# Reading mutations in a nanobody against tRNA (Cmo5U34)-methyltransferase

The target, tRNA (Cmo5U34)-methyltransferase: MGSNGNVDNVSPNGKWEFDSEVARCFANMLERSIPDYRSMRSLVYEIGEKFITPDTWITDIGCSTGLAIEPFYEKHADENKYFLCDNSAAMLEECRSKFSVGIGAGFVKCVNGNFFEVEMPLANSLVLSILSMQFMPTSYRQKMLNDIYDHMLYGGALVFVEKVVADGGADDLLVDLYYEMKRRNGYTIEKIVEKRKSLENVLSPLKPGWNVEMLHNAGFKVVDMFWRCLNFCGWIAIK

The starting nanobody, numbered sequentially along its chain: DVQLVESGGGLVQPGGSLRLSCAASESISSIFFMAWYRQGPGEQRELVAVIDSGGSTLYADSVKGRFTISRDNAKNMVYLLMSNLRPEDTAVYYCNRFPGGPWGQGTQVTVSS

This is the structural model for those sequences.
């Protein structure tokens, strides 16, 4: 039955199973819809671990249910402070439940707001922006990257993962391969078409070169791609 | 770029049938989604039917049960068999990949008594 419905068998007997099932459905959706997702996540963790220093902030912009920041929280606990930002109140409710100990102890902060309007803390050793800036109006992206740069410690890093438009002439082919992958992973043609329509005017991927240019314009001197799969790229940007 | 040329349109009475053809300039076997769209007078272009490389199909609600999309990768052709046509099916019909564009001339279908 591949639960595309996400929550239908979560509520037969209890609310706590609903929250856990929702989180599980969301992670499964990402794994089925983002190519090479597990490898990308492992690299984000391994890279982030090289930059985190004690008593600094770790910020996750567009944190969703907290999947990217959770391993850092588990390993470092109150040796660091964690700032999680998302514009979905529903996603942040899952984060508040997941990180309740850290919130109660004062070292985790969850903020509901638009990414380009949220004031992140100073002194970040690591900032994560994983598949989130692509939903931001393009006119705000440079300002957002400037703000990230300004709130980072020297020697800190931004790990930046985005959907992209291929700039070498093969974009149509890569898009076709992406749809083939989604079909192999259990998406129906109806779900793929519905998702594409729903993202029209909401998701605005850029060419990789434009993303790199914005990172340099923000002040990052070291910008390297650590991952590429189909129409998805990840970069390290070091202050 | 693959060039796509639509044909087979015309004037038909309500309840009639037409078969639209789409000839591609290059192989379509690597194109995962092929689709038919239509645009009525003063309307936005809308998706009518989609077919993937494995033959699975999706239809707009307005045409389900009346239209059939098919593809012949060996001949680089995509077809739309339209039956039980209604005046509201009057439109210029376009073949493209999904998501579509750039657009060609299309083929006019006019359903009138």
């Amino acid at each position: 039955m591949g639960s595309n419905g996400n929550v239908d068998n979560v509520s037969p007997n209890g609310k706590w199973e609903f929250d856990s099932e929702v989180a599980r459905c969301f992670a499964n959706m990402l794994e089925r819809s983002i190519p090479d997702y597990r490898s990308m996540r492992s690299l984000v963790y391994e890279i982030g671990e090289k930059f985190i220093t004690p008593d600094t902030w770790i910020t996750d912009i567009g944190c969703s249910t907290g999947l990217a920041i959770e391993p850092f929280y588990e390993k470092h606990a109150d040796e660091n402070k964690y700032f999680l930002c998302d514009n979905s109140a529903a996603m942040l409710e899952e984060c508040r439940s997941k990180f309740s100990v850290g919130i109660g102890a004062g070292f985790v902060k969850c903020v509901n707001g638009n990414f380009f309007e949220v004031e992140m803390p100073l002194a970040n050793s690591l900032v994560l922006s994983i598949l989130s800036m692509q939903f931001m109006p393009t006119s705000y992206r440079q300002k957002m990257l400037n703000d990230i740069y300004d709130h980072m410690l020297y020697g800190g890093a931004l790990v930046f993962v985005e959907k992209v438009v291929a700039d070498g002439g093969a974009d149509d082919l890569l898009v076709d391969l992406y749809y083939e992958m989604k079909r192999r992973n259990g998406y129906t043609i109806e779900k793929i078409v519905e998702k594409r329509k729903s993202l029209e005017n909401v998701l605005s991927p850029l060419k990789p070169g434009w993303n790199v240019e914005m990172l340099h314009n923000a002040g990052f001197k070291v910008v390297d791609m650590f991952w590429r799969c189909l129409n998805f790229c990840g970069w390290i940007a070091i202050k | 770029d693959v060039q796509l040329v639509e044909s087979g349109g015309g004037l038909v009475q309500p309840g009639g049938s037409l078969r639209l053809s789409c000839a591609a300039s290059e192989s379509i076997s690597s194109i995962f989604f092929m689709a038919w769209y239509r645009q009525g007078p003063g309307e936005q272009r809308e998706l009518v039917a989609v077919i993937d490389s494995g033959g699975s199909t999706l239809y707009a609600d307005s045409v389900k049960g009346r239209f059939t999309i098919s593809r012949d990768n060996a001949k680089n052709m995509v077809y739309l068999l339209m039956s039980n046509l209604r005046p509201e099916d009057t439109a210029v019909y376009y073949c493209n990949r999904f998501p579509g564009g750039p657009w060609g001339q299309g083929t006019q279908v006019t359903v009138s008594s």

All structures and outcomes here are computed rather than measured, with each effect judged by comparing predicted interfaces.

## Step 1

Problem: What do p.Ser30Gln and p.Phe32Tyr, both in CDR1, do to the starting nanobody?

Solution: Computed binding is essentially unchanged, so the starting design remains the running best. Binder position 30 only grazes target Asp176 either way. Tyr32 lies against target Asp176, Tyr179, Glu180 and Arg183 just as phenylalanine does, suggesting room for a hydroxyl.

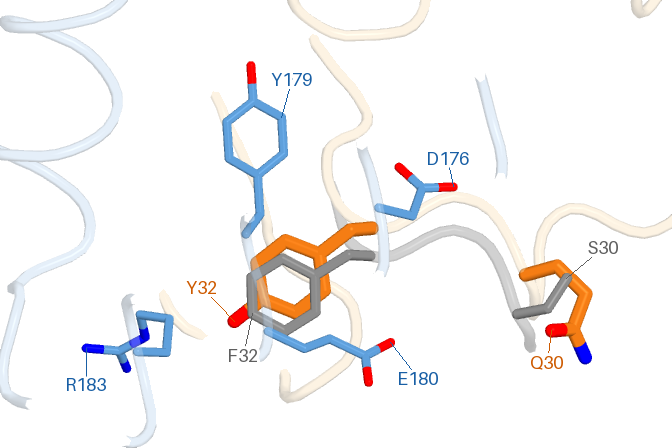
Mutations p.Ser30Gln and p.Phe32Tyr, with old side chains gray, new ones orange, and target Asp176, Tyr179, Glu180 and Arg183 blue. Each close-up shows one of several predicted models, with close polar atoms joined by dashes; the discussion ignores those that don't recur across predictions.

## Step 2

Problem: How does the design fare with p.Phe33Gln in CDR1 and p.Phe98Trp in CDR3?

Solution: It ranks far worse, and both are dropped. Binder Phe33 normally covers target Tyr179, Ile189 and Ile192, while Phe98 meets target Val193 and Arg196. The variant cannot be placed reliably; lost hydrophobic surface or added bulk could be responsible.

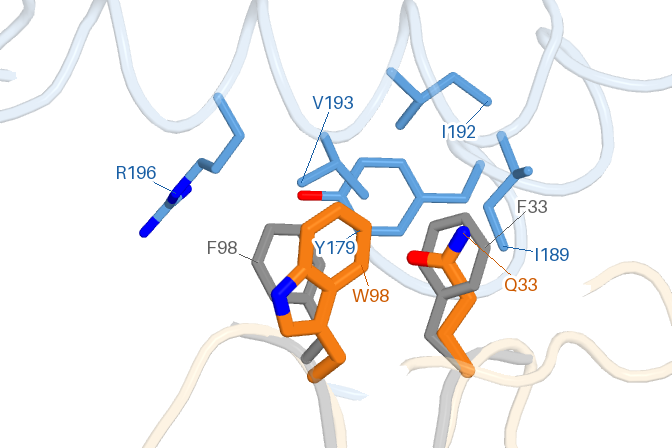
Mutations p.Phe33Gln and p.Phe98Trp overlaid on the earlier pose, near target Tyr179, Ile189, Ile192, Val193 and Arg196.

## Step 3

Problem: What if p.Phe32Tyr accompanies p.Arg97Ile in CDR3?

Solution: The pair is predicted to impair binding severely and is discarded. No dependable pose emerges. Since Tyr32 is tolerated in step 1, suspicion falls on isoleucine, which cannot replace binder Arg97's salt bridges to target Asp172 and Asp176.

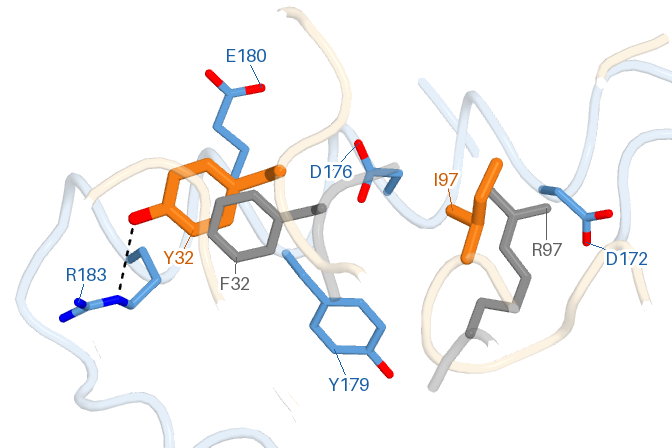
Mutations p.Phe32Tyr and p.Arg97Ile near target Asp172, Asp176, Tyr179, Glu180 and Arg183.

## Step 4

Problem: And if p.Phe32Tyr comes with p.Leu58Pro in CDR2?

Solution: Computed binding goes down sharply, and the running best stands. The pose becomes uncertain. Binder Leu58 rests on target Ile189, Glu190 and Val193; proline, the likelier cause, has less reach and may distort the backbone.

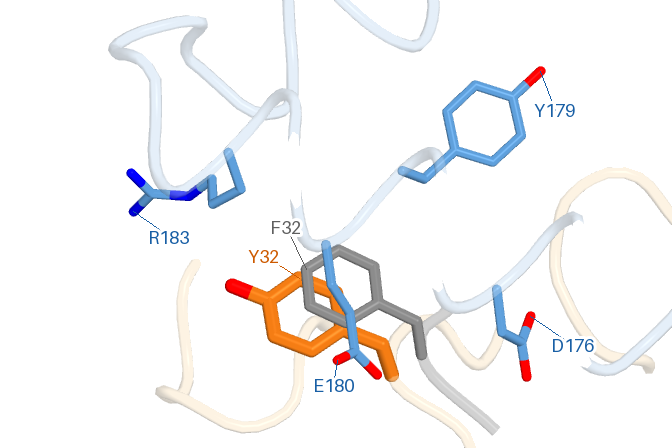
Mutation p.Phe32Tyr near target Asp176, Tyr179, Glu180 and Arg183.

## Step 5

Problem: What follows from p.Ile31Leu in CDR1 with p.Pro99Phe in CDR3?

Solution: By the model, this variant is much less likely to bind, and it is set aside without a trustworthy pose. Binder Ile31 only brushes target Asp176, whereas Pro99 sits against target Tyr179 and Arg196. Phenylalanine may crowd that spot, though either mutation could reshape its loop.

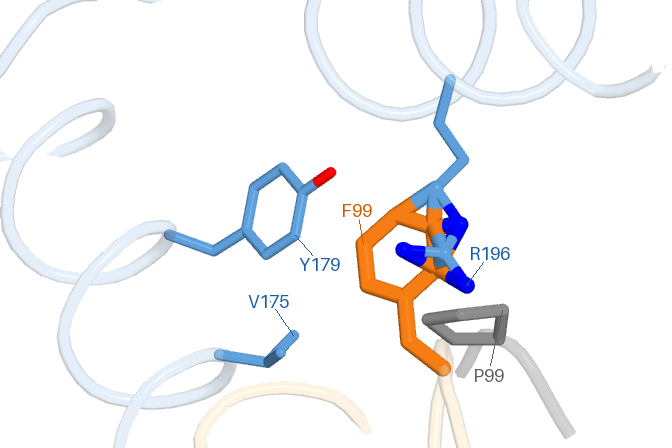
Mutation p.Pro99Phe near target Val175, Tyr179 and Arg196.

## Step 6

Problem: What does p.Ser56Asp in CDR2 do alone?

Solution: The nanobody is predicted to bind more tightly and becomes the running best. Binder Ser56's hydrogen bond to target Arg183 turns into a salt bridge, and binder Asp52 gains contact with target Ile189. A negative charge appears to suit the positive arginine better than a neutral hydroxyl does.

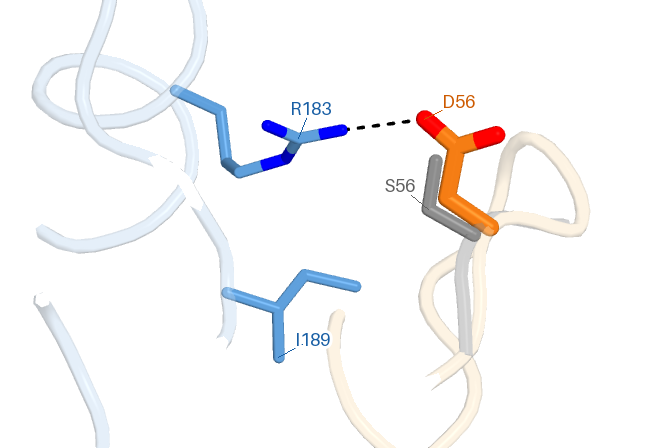
Mutation p.Ser56Asp near target Arg183 and Ile189.

## Step 7

Problem: Starting from the Asp56 design, what do p.Asp56Leu and p.Pro99Ser do?

Solution: The result ranks far worse, so neither is kept. Binder Leu56 loses the salt bridge and only skims target Arg183 and Ile189. Ser99 trades proline's contacts for target Val175 and hydrogen bonds to Asp176 and the Asp172 backbone. These gains may be outweighed by the missing charge pair.

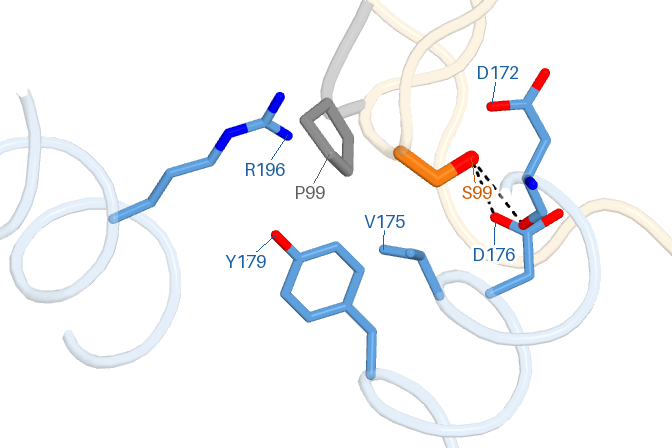
Mutation p.Pro99Ser, with the old binder overlaid on the new pose, near target Asp172, Val175, Asp176, Tyr179 and Arg196.

## Step 8

Problem: How do p.Val50Ala and p.Asp56Glu, both in CDR2, compare with the running best?

Solution: Computed binding goes down, and both are dropped. Binder Glu56 keeps the salt bridge to target Arg183 and adds contact with Ile189. However, binder Ala50 hardly reaches target Ile189, which valine covers, and binder Pro99 loses target Tyr179. Thinner hydrophobic packing is a plausible cause.

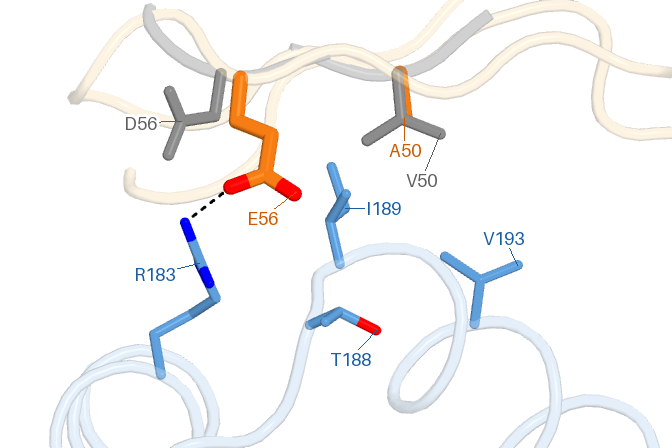
Mutations p.Val50Ala and p.Asp56Glu near target Arg183, Ile189 and Val193.

## Step 9

Problem: What happens with p.Phe32Leu and p.Phe98Gln?

Solution: The variant is predicted to bind far more weakly and is discarded. The model finds no convincing placement. Two binder rings disappear together, one from target Asp176, Tyr179, Glu180 and Arg183, the other from Val193 and Arg196, so their separate costs are unknown.

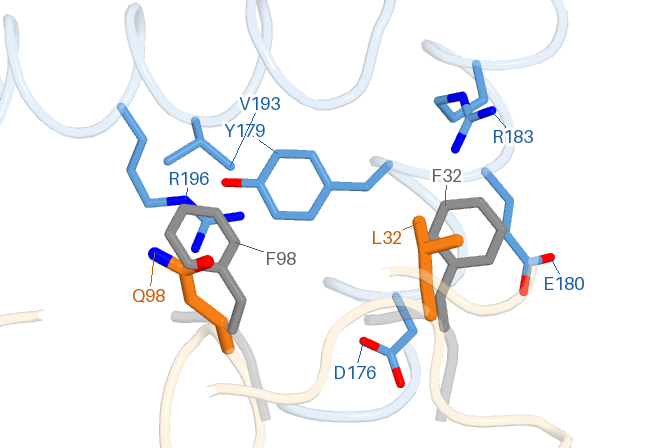
Mutations p.Phe32Leu and p.Phe98Gln near target Asp176, Tyr179, Glu180, Arg183, Val193 and Arg196.

## Step 10

Problem: What is the effect of p.Asp52Lys in CDR2?

Solution: It is predicted to impair binding greatly, so Asp52 stays. That binder residue forms a salt bridge with target Arg183 and touches Ile189. Lysine would put a positive charge beside the arginine, and repulsion may explain why no reliable pose remains.

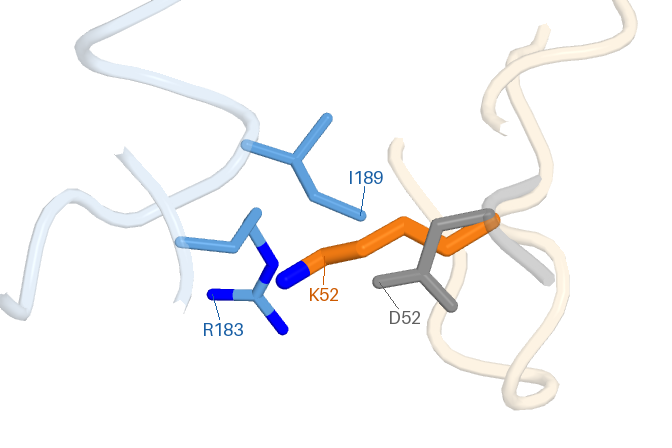
Mutation p.Asp52Lys overlaid on the earlier pose, near target Arg183 and Ile189.

## Step 11

Problem: Where do p.Ser30Asp and p.Phe32Gln leave the design?

Solution: It ranks worse, and the running best is retained. Binder position 30 remains peripheral. Gln32 keeps target Asp176 but loses Tyr179, Glu180 and Arg183, although binder Phe33 picks up the arginine. Losing the ring's broad surface probably matters, though Asp30 also adds a negative charge near target Asp176.

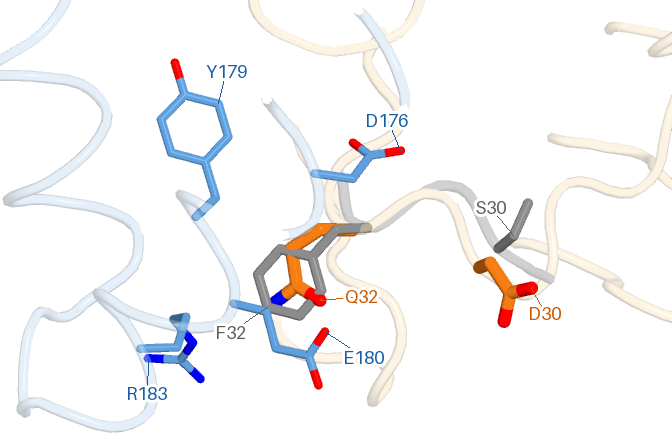
Mutations p.Ser30Asp and p.Phe32Gln near target Asp176, Tyr179, Glu180 and Arg183.

## Step 12

Problem: What comes of combining p.Asp52Tyr with p.Pro99Ser?

Solution: Computed binding goes up, and both enter the running best. Binder Tyr52 gives up aspartate's salt bridge but hydrogen-bonds to target Glu180 and lies against Arg183 and Ile189. Ser99 leaves target Tyr179 and Arg196 to hydrogen-bond to the Asp172 backbone and contact Val175 and Asp176.

The backbones of binder Phe32 and Phe33 gain hydrogen bonds to target Asp176, while both residues shed some packing. Neither mutation can take sole credit, but unlike in step 7, Ser99 here comes with binder Asp56 intact.

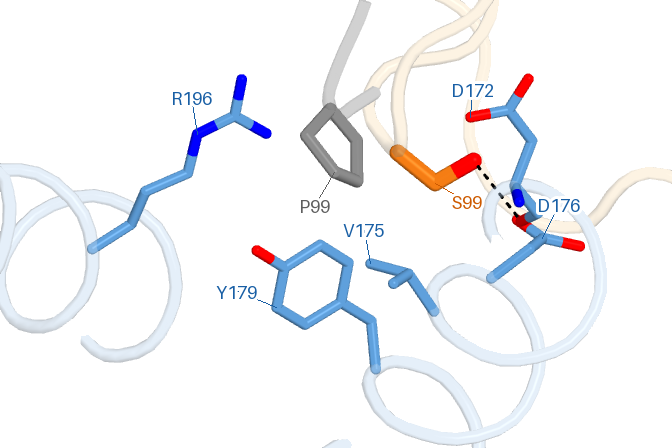
Mutation p.Pro99Ser, with the old binder overlaid on the new pose, near target Asp172, Val175, Asp176, Tyr179 and Arg196.

## Step 13

Problem: How does this running best respond to p.Ile31Leu and p.Phe32Ile?

Solution: It becomes much less likely to bind, by the model, and both are rejected. The pose is unresolved. Binder Ile31 is marginal to the interface, but Phe32 contacts target Asp176 and Glu180. Branched isoleucine may disturb that packing or the backbone hydrogen bond, though Leu31 could also contribute.

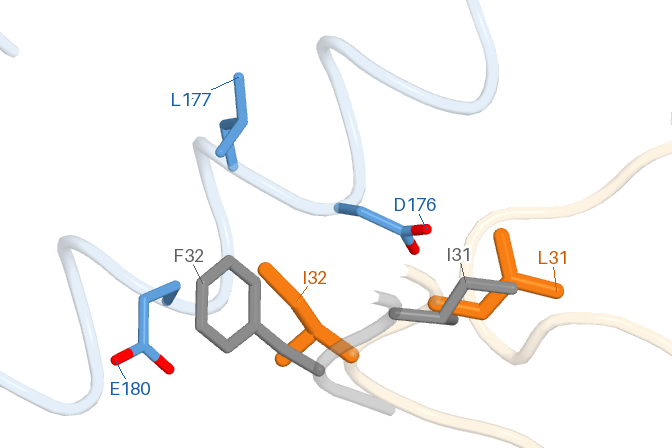
Mutations p.Ile31Leu and p.Phe32Ile near target Asp176, Leu177 and Glu180.

## Step 14

Problem: What do p.Tyr52Leu and p.Arg97Val bring?

Solution: Computed binding drops steeply, so neither is carried forward. Binder Leu52 still meets target Arg183 and Ile189 but loses Glu180, including the hydrogen bond. Binder Arg97 only grazes target Asp172 in the running best, as does valine. The contacts point toward position 52, although removing a positive charge may matter too.

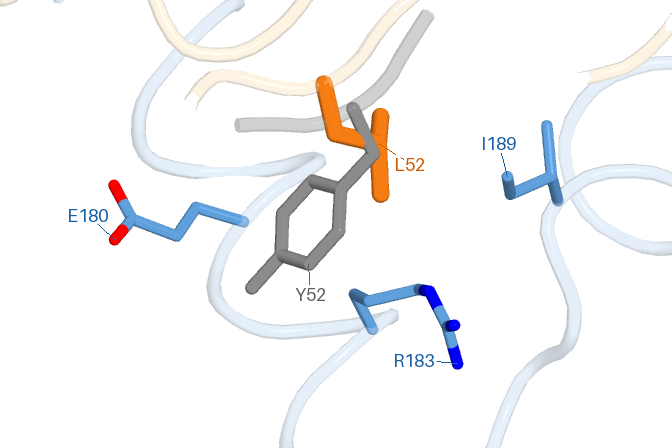
Mutation p.Tyr52Leu near target Glu180, Arg183 and Ile189.

## Step 15

Problem: How do p.Leu58Phe and p.Phe98Tyr affect the ranking?

Solution: The design ranks better and becomes the running best. Binder Phe58 keeps leucine's target partners, Ile189, Glu190 and Val193. Tyr98 likewise keeps target Tyr179, Val193 and Arg196, including a backbone hydrogen bond to the last. Target Ile189 gains binder Phe33 but loses Tyr52 and Asp56. Larger side chains may fill the space better, but the contacts do not clearly explain the gain.

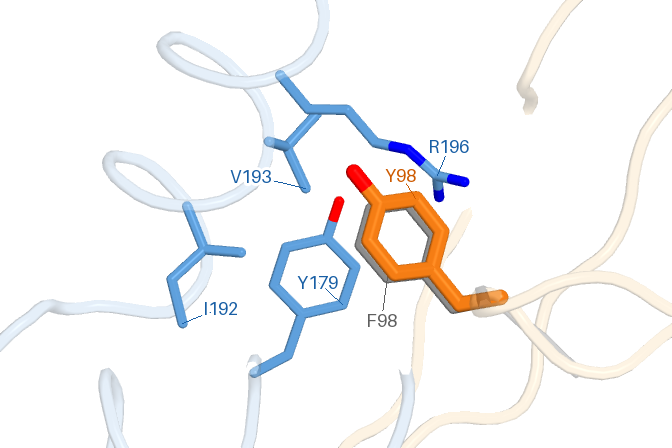
Mutation p.Phe98Tyr near target Tyr179, Ile192, Val193 and Arg196.

## Step 16

Problem: What does p.Arg97Tyr do by itself?

Solution: The nanobody is predicted to bind much more weakly, so Arg97 stays. In the running best, this binder residue again forms a salt bridge with target Asp172. Neutral tyrosine cannot, and it yields no credible pose. Together with steps 3 and 14, this suggests the positive charge matters.

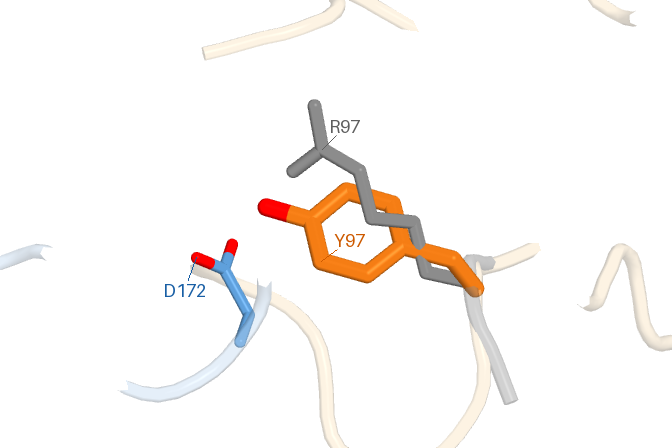
Mutation p.Arg97Tyr overlaid on the earlier pose, near target Asp172.

## Step 17

Problem: What results from p.Asp56Tyr with p.Ser99Gly?

Solution: The variant ranks far worse and is dropped, its placement uncertain. Tyrosine removes binder Asp56's charge pairing with target Arg183. Glycine removes the binder side chain that meets target Asp172, Val175 and Asp176, and may loosen CDR3. Either could account for the decline.

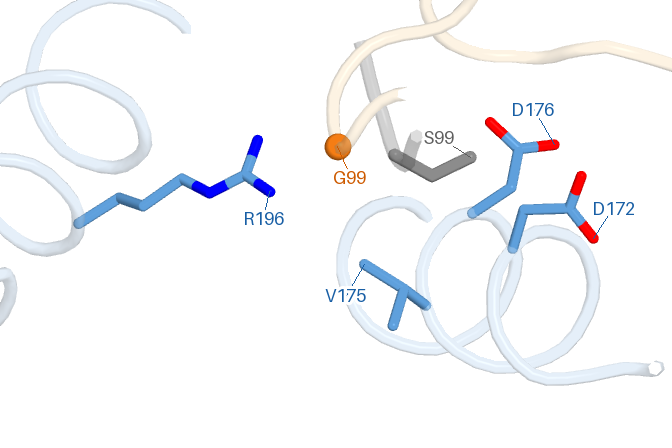
Mutations at binder position 99, here p.Ser99Gly, overlaid on the earlier pose near target Asp172, Val175, Asp176 and Arg196.

## What the target wants

The best design overall, from step 15, carries p.Asp52Tyr, p.Ser56Asp, p.Leu58Phe, p.Phe98Tyr and p.Pro99Ser. It ranks far better than the start, with a confidently predicted interface.

Its sequence: DVQLVESGGGLVQPGGSLRLSCAASESISSIFFMAWYRQGPGEQRELVAVIYSGGDTFYADSVKGRFTISRDNAKNMVYLLMSNLRPEDTAVYYCNRYSGGPWGQGTQVTVSS

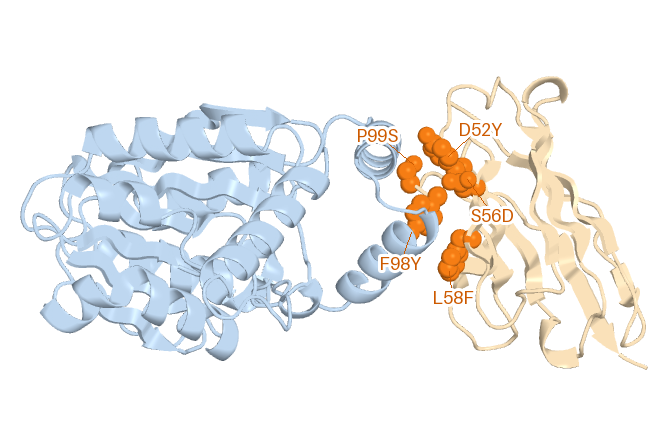
The whole final complex, with the target pale blue, the binder pale orange and side chains that differ from the start as orange spheres.

On this helical site, the predictions favor two charge pairs: binder Asp56 with target Arg183, and binder Arg97 with target Asp172. They also favor aromatic rings at binder positions 32 and 33, along target Asp176 to Glu180, and at 58 and 98, around target Val193. Binder Val50 adds hydrophobic cover for target Ile189. Tyr52 and Ser99, favored as a pair, supply hydrogen bonds to target Glu180 and the Asp172 backbone.

The predictions disfavor lysine at binder position 52 and neutral replacements for Arg97. On the less direct evidence of paired mutations, they also argue against removing the rings or Asp56's charge, shrinking Val50, placing proline at 58, or putting phenylalanine or glycine at 99.